Side-chain edits in a minibinder against bacterial O-acetyl-ADP-ribose deacetylase

The starting design was a 70-residue minibinder that rested its first and third helices against surface loops of a bacterial O-acetyl-ADP-ribose deacetylase. All structures and changes in binding reported here were predicted, not measured.

Target sequence: MTFQIEKKDILDYDVDAIVNAANKELRPGGGVCGQIFSRADDKELEEECKRLAPIEPGQAVVTKGYKLRAKNIIHAVGPIYFDGKQGEKEVLQKAYKSALDLAVENDFKSLVFPLLSSGIYGYPLEEAAEVAVYTIRDFLEDHDLDVTISVLNDKFLNVLKEKNKDWMEK

Starting binder sequence: SKKAEYEALYKQMRIDFKIAKDDAKKIAALIAKLEAILAKMQAEDTDDDLDLFAAILLTQAHIEQLKKLQ

Modelled complex:
Amino acid sequence: MTFQIEKKDILDYDVDAIVNAANKELRPGGGVCGQIFSRADDKELEEECKRLAPIEPGQAVVTKGYKLRAKNIIHAVGPIYFDGKQGEKEVLQKAYKSALDLAVENDFKSLVFPLLSSGIYGYPLEEAAEVAVYTIRDFLEDHDLDVTISVLNDKFLNVLKEKNKDWMEK
Amino acid sequence: SKKAEYEALYKQMRIDFKIAKDDAKKIAALIAKLEAILAKMQAEDTDDDLDLFAAILLTQAHIEQLKKLQ
Repeated sequence: MTFQIEKKDILDYDVDAIVNAANKELRPGGGVCGQIFSRADDKELEEECKRLAPIEPGQAVVTKGYKLRAKNIIHAVGPIYFDGKQGEKEVLQKAYKSALDLAVENDFKSLVFPLLSSGIYGYPLEEAAEVAVYTIRDFLEDHDLDVTISVLNDKFLNVLKEKNKDWMEK
Repeated sequence: SKKAEYEALYKQMRIDFKIAKDDAKKIAALIAKLEAILAKMQAEDTDDDLDLFAAILLTQAHIEQLKKLQ
């Protein structure tokens, strides 16, 4: 197993699966979600997603990758953040765990995550990064899977690397 | 921009929620405010505006979660 944090577009990975930061309706959204649908071949992915939707925050489903470099897409729904007292952490942990479980169940060897819930869903960056790193690294203690967290800016990269260092130094 | 306006909307909603969370009248008012904004977004909807479409879905999801918290 490996764990890496990289500043790279998630759509540039040639891996068994990438994780979409999905909405519960599994429809094209903004940002990474919109780019995944556009790059994959909008119509076929949308039709497969229509048969699978809706799902709830904390859940995930697998679809084909269509025209993506990645072979498959795991659509994972993170929580909308309110004040941190509505169970948001537990739901975010479950979203990562659901995606990781699906990767193992489908015999995927490589998986790339975005930072779930950290954008317009409003999860504070430091807390979201800690959940991501700790949930993934704890999972990898018992599973043989190569996992990368992919981000596009230095602020996110640096926070994630700090949380990974904290995890390793325990 | 429209994207920045949507981001500001949800940031303000989180502020309003923190003030209101233990007050059912204030939560109901927040829901009603978001429902009015959603209706306006839906009236402006076009097939070509992915940012507006994403905002509609996200506003709907916020309203659903607020209703569940009551």

On binder helix 1, Glu7 and Tyr10 lay against target Ile120, while Met13, Arg14, Phe17 and Lys18 lined the target loop running from Tyr81 to Gln86. On helix 3, Phe53 and Ala54 met target Arg27 and Gly29, and Leu58 sat against target Ile80, Ile120 and Tyr121. Binder His62, Gln65 and Leu66 gathered around target Phe82, and binder Glu64 formed a salt bridge with target Lys24.

1. The p.Gln65Phe candidate's predicted affinity sank below that of the incumbent, the starting design. Glutamine on helix 3 had touched target Phe82, and phenylalanine kept that contact and added target Gln86. An aromatic pairing looked plausible, and the contacts did not explain the loss.

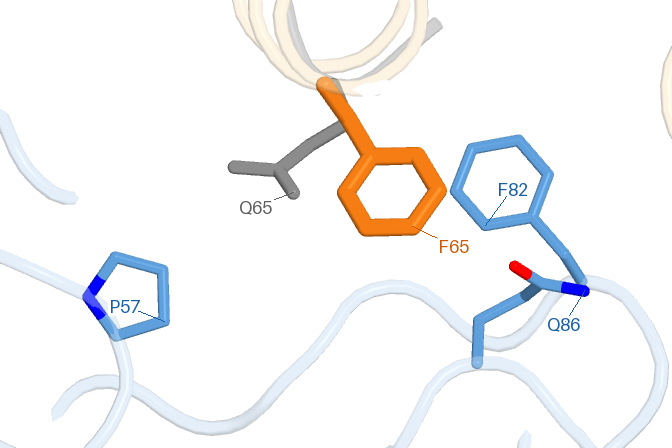
The p.Gln65Phe edit, with the old side chain in gray, the new one in orange, and target Pro57, Phe82 and Gln86 in blue. Throughout, dashed lines are the polar contacts of just the one model drawn; the text follows the consensus of the predictions, so the two can differ.

2. The modelled complex bearing p.Phe53Gly was likely no different in strength from the incumbent's, and the edit was not kept. Removing the ring from helix 3 ended its packing against target Arg27, while binder Leu57 gained contact with target Glu25, which may have compensated.

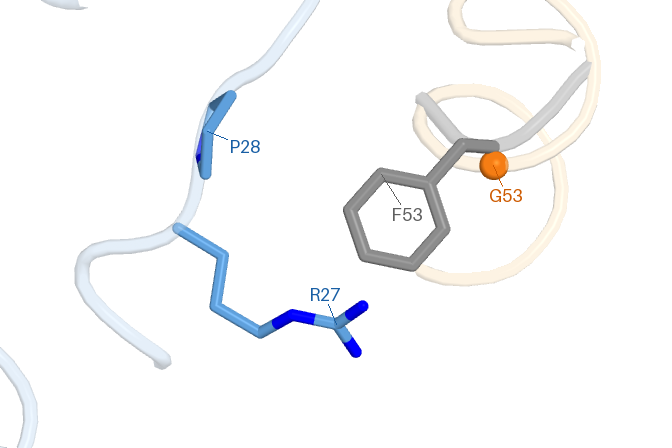
The p.Phe53Gly edit beside target Arg27 and Pro28.

3. The p.His62Arg edit was flagged for a large predicted affinity loss. Histidine on helix 3 had rested against target Ile80 and Phe82; with arginine, the binder could not be placed reliably. A long, charged side chain probably suited this hydrophobic patch less than a compact ring did.

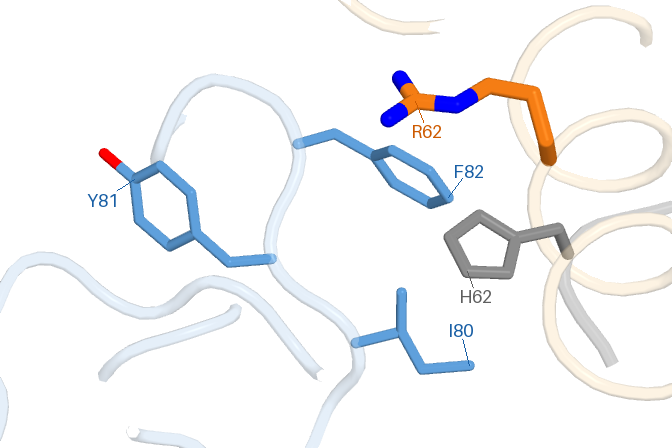
The p.His62Arg edit near target Ile80, Tyr81 and Phe82.

4. When p.Lys68Glu was made, the binder was predicted to bind worse. This lysine, near the end of helix 3, had been close to the like-charged target Lys24 but also formed a salt bridge with target Glu56. Glutamate held no stable contact. Although binder Gln65 now reached target Ile80, losing the bridge apparently outweighed any relief from repulsion.

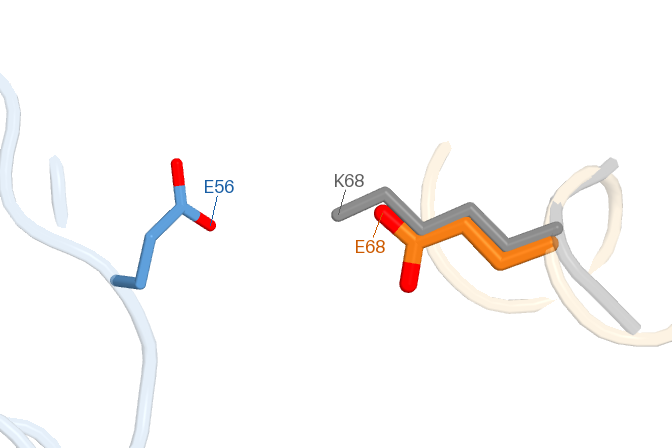
The p.Lys68Glu edit and target Glu56.

5. With p.Arg14Ser and p.Phe17Asn, the binder was expected to bind far less tightly. Arginine had leaned on target Tyr81, and phenylalanine had covered target Phe82, Asp83 and Gln86. The candidate had no dependable pose. Smaller polar residues probably stripped helix 1 of packing surface, though neither edit could be blamed individually.

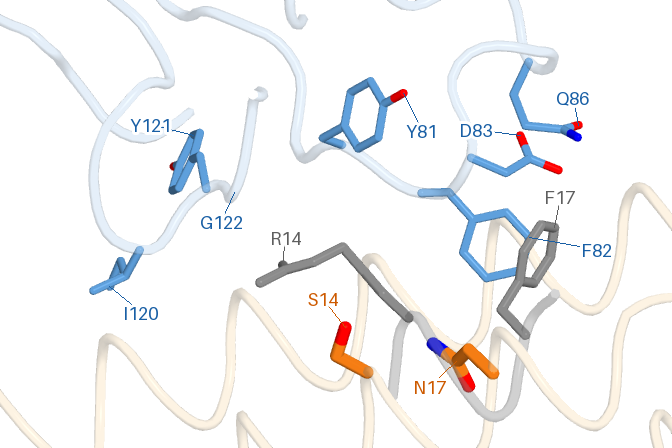
The p.Arg14Ser and p.Phe17Asn edits among target Tyr81, Phe82, Asp83 and Gln86.

6. For p.Leu57Arg, the computed binding verdict was unfavorable. Leucine on helix 3 had only grazed target Asn23, Glu25, Arg27 and Pro28. Arginine lay against Glu25 without forming a salt bridge, and binder Lys68 lost both its bridge to target Glu56 and its proximity to target Lys24. As in candidate 4, the missing bridge may have mattered.

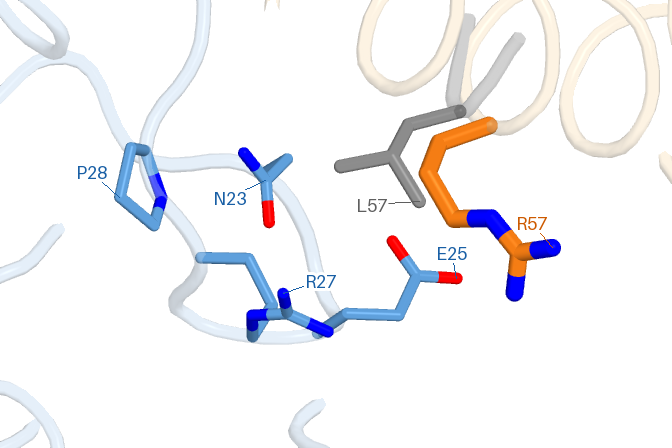
The p.Leu57Arg edit facing target Asn23, Glu25, Arg27 and Pro28.

7. The predicted affinity of the candidate with p.Arg14Met and p.Ala61Leu fell far below the incumbent's. Arginine had contacted target Tyr81, and alanine on helix 3 had lightly brushed target Ile80. No reliable complex emerged, so crowding by leucine could not be distinguished from the loss of arginine.

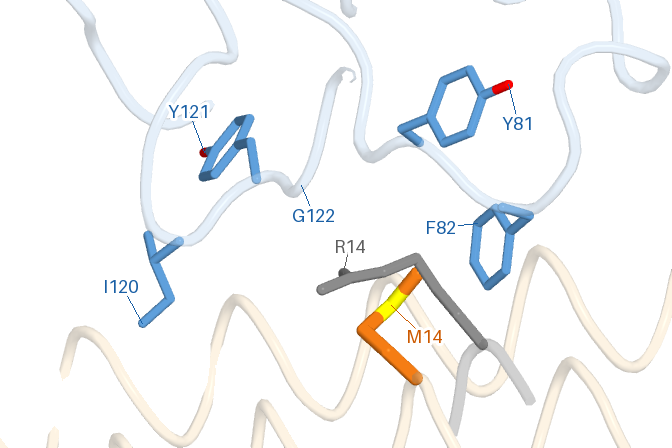
The p.Arg14Met edit near target Tyr81, Phe82 and Ile120 to Gly122.

8. The modelled complex bearing p.Glu7Lys and p.Arg14Tyr was about as tight as the incumbent's, and neither edit was retained. Lysine gave up glutamate's contact with target Ile120, while tyrosine preserved packing on target Tyr81. Binder Leu50 and Phe53 gained contacts, and Met13, Ala54 and His62 lost some, perhaps an even exchange.

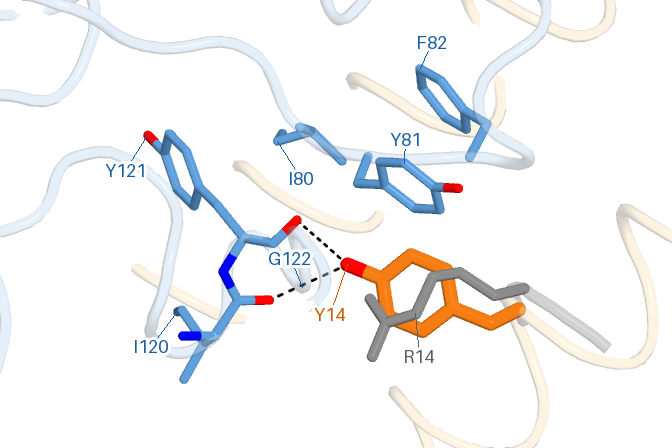
The p.Arg14Tyr edit with target Ile80 to Phe82 and Ile120 to Gly122.

9. Together, p.Phe17Leu and p.Leu57Met were flagged for a large loss in computed affinity. Leucine kept phenylalanine's contact with target Phe82 but not Asp83 or Gln86, and methionine settled against target Asn23. The binder shifted, and despite new contacts on helix 3, its Met13, Arg14 and Lys18 lost their partners. This suggested that the Phe17 ring helped seat helix 1, although that edit was not isolated.

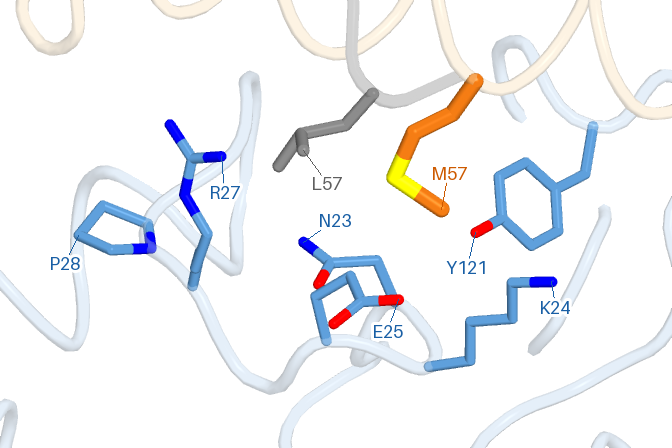
The p.Leu57Met edit beside target Asn23, Glu25, Arg27 and Pro28.

10. When p.Arg14Trp and p.Leu66Phe were made, the binder was predicted to bind much worse. In a shifted pose, tryptophan lay on target Phe82, Asp83 and Gln86 instead of Tyr81, and phenylalanine on helix 3 lost leucine's contact with Phe82. Binder Glu7 and Tyr10 also left target Ile120. New contacts, including a salt bridge from binder Lys18 to target Asp83, apparently did not compensate.

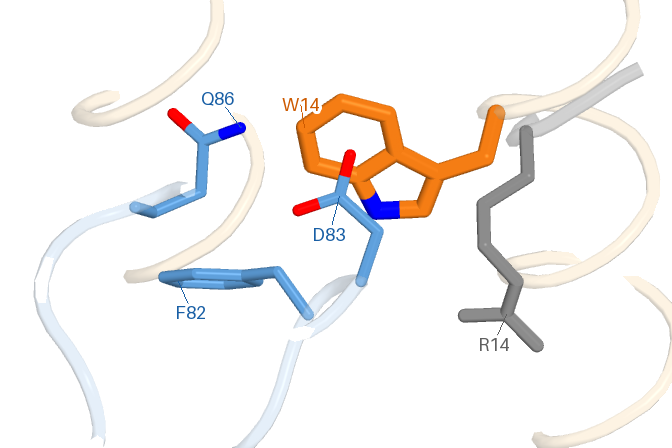
The p.Arg14Trp edit near target Phe82, Asp83 and Gln86, with the old binder laid onto the new pose.

11. With p.Ala61Trp, the binder was expected to bind far less tightly. Alanine had made only glancing contact with target Ile80, and the candidate could not be positioned with confidence. Taken with candidate 7, this suggested too little room for a bulky side chain.

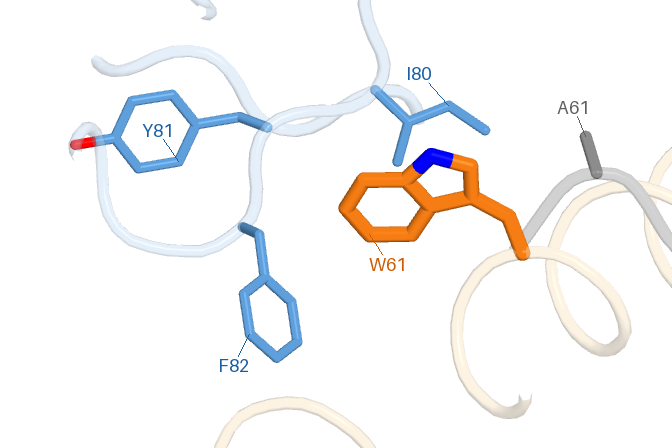
The p.Ala61Trp edit beside target Ile80, Tyr81 and Phe82.

12. For p.Arg14Trp alone, the computed binding verdict was favorable, and this candidate became the incumbent. Where arginine had packed against target Tyr81, tryptophan hydrogen-bonded to that residue's backbone and touched target Phe82 and Gly122. The indole, offering both a donor and a broad face, plausibly linked the two loops. Elsewhere, gains included a salt bridge from binder Asp47 to target Arg27, while binder Glu7, Met13 and Ala54 lost contacts. Candidate 10's loss therefore pointed to p.Leu66Phe, alone or in combination.

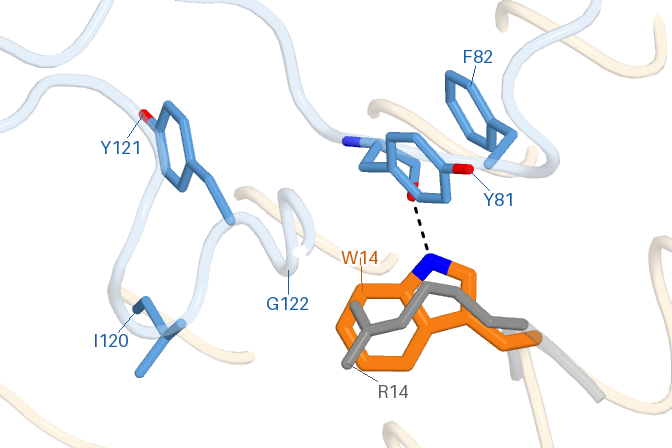
The p.Arg14Trp edit with target Tyr81, Phe82 and Ile120 to Gly122.

13. The p.Leu58Ile candidate's predicted affinity stayed level with the incumbent's, and the edit was set aside. Both isomers sat against target Ile80 and Ile120 from helix 3, suggesting that this hydrophobic patch accepted either branching pattern.

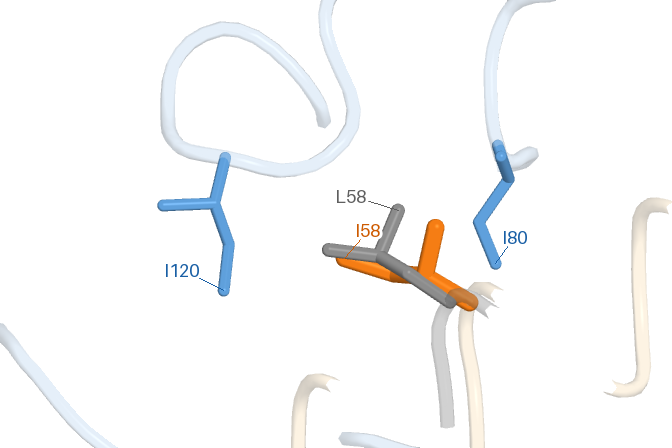
The p.Leu58Ile edit against target Ile80 and Ile120.

14. The modelled complex bearing p.Ala54Asp and p.Leu58Ile was likely tighter than the incumbent's, and both edits were carried forward. Alanine had scarcely reached target Ile120. Aspartate packed against it and target Gly29, and hydrogen-bonded to the backbone of target Gly30, as suits a carboxylate beside loop amides. Isoleucine added contact with target Tyr121. Since p.Leu58Ile alone had been neutral, the gain probably came from aspartate or from the pairing.

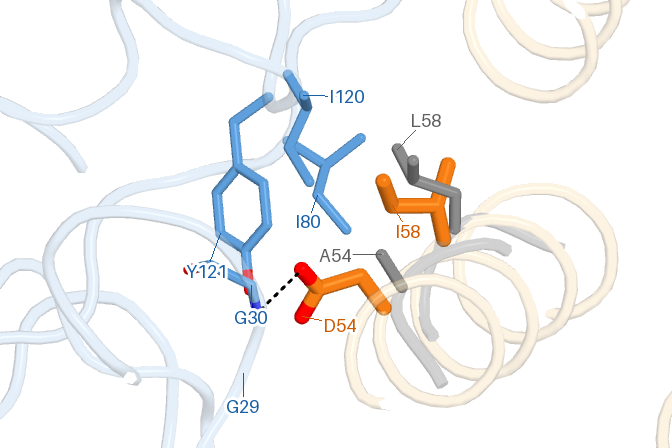
The p.Ala54Asp and p.Leu58Ile edits with target Gly29, Gly30, Ile80, Ile120 and Tyr121.

15. The p.His62Phe and p.Gln65Ala pair was flagged as making little difference to predicted affinity and was not kept. Both positions still touched target Phe82, but alanine lacked glutamine's packing and hydrogen bond to target Gln86. Either that bond contributed little or the more hydrophobic ring offset its loss.

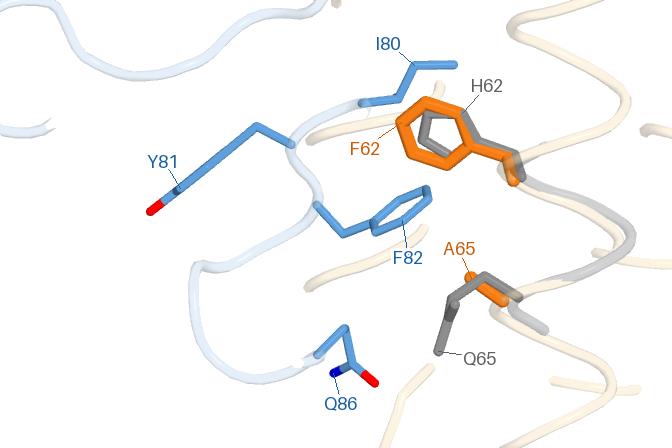
The p.His62Phe and p.Gln65Ala edits near target Ile80, Tyr81, Phe82 and Gln86.

16. When p.Trp14Arg was made, the binder was predicted to bind better, and this candidate became the incumbent. Arginine returned to packing on target Tyr81, giving up tryptophan's backbone hydrogen bond and its contacts with target Phe82 and Gly122. Binder Asp47 also lost its bridge to target Arg27. The contacts did not explain the gain, but the contrast with candidate 12 suggested that the preference here depended on binder positions 54 and 58.

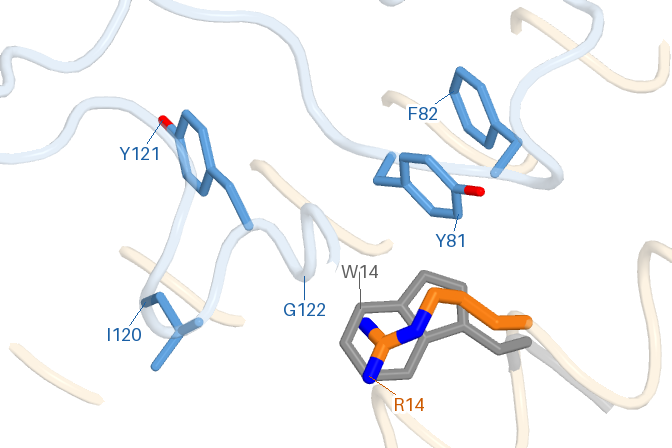
The p.Trp14Arg edit beside target Tyr81, Phe82 and Ile120 to Gly122.

Candidate 16 was the best design overall. It differed from the start only by p.Ala54Asp and p.Leu58Ile, yet was predicted to bind far better, with a confidently modelled interface.

Final binder sequence: SKKAEYEALYKQMRIDFKIAKDDAKKIAALIAKLEAILAKMQAEDTDDDLDLFDAILITQAHIEQLKKLQ

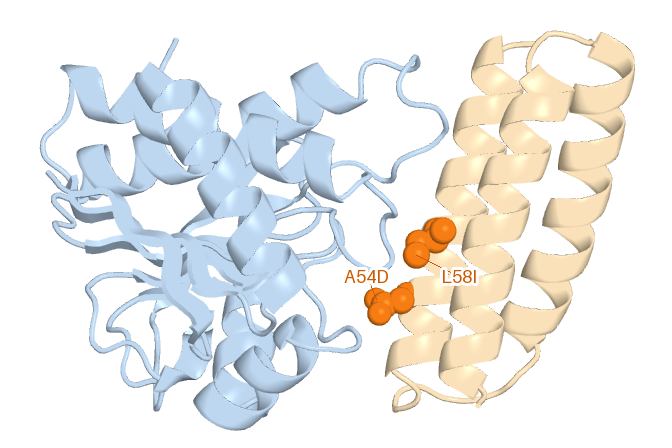
The final complex, with the target in pale blue, the binder in pale orange, and the side chains from p.Ala54Asp and p.Leu58Ile as orange spheres.

On binder helix 3, the predictions favored aspartate at position 54, reaching the backbone of target Gly30, together with a branched hydrophobic residue at 58 against target Ile80, Ile120 and Tyr121. They also favored a small residue at 61, a ring at 62 beside target Phe82, glutamine over phenylalanine at 65, and lysine over glutamate at 68. The ring at 53 appeared dispensable in the starting design.

On helix 1, the favored design held Tyr10 against target Ile120 and Phe17 across target Phe82, Asp83 and Gln86. Position 14 suited a large side chain able to reach target Tyr81, with arginine preferred to tryptophan once binder Asp54 and Ile58 were present. The predictions argued against bulk at binder position 61 and arginine at 57 or 62 and, on the weaker evidence of paired edits, against a smaller residue at 17 or phenylalanine at 66.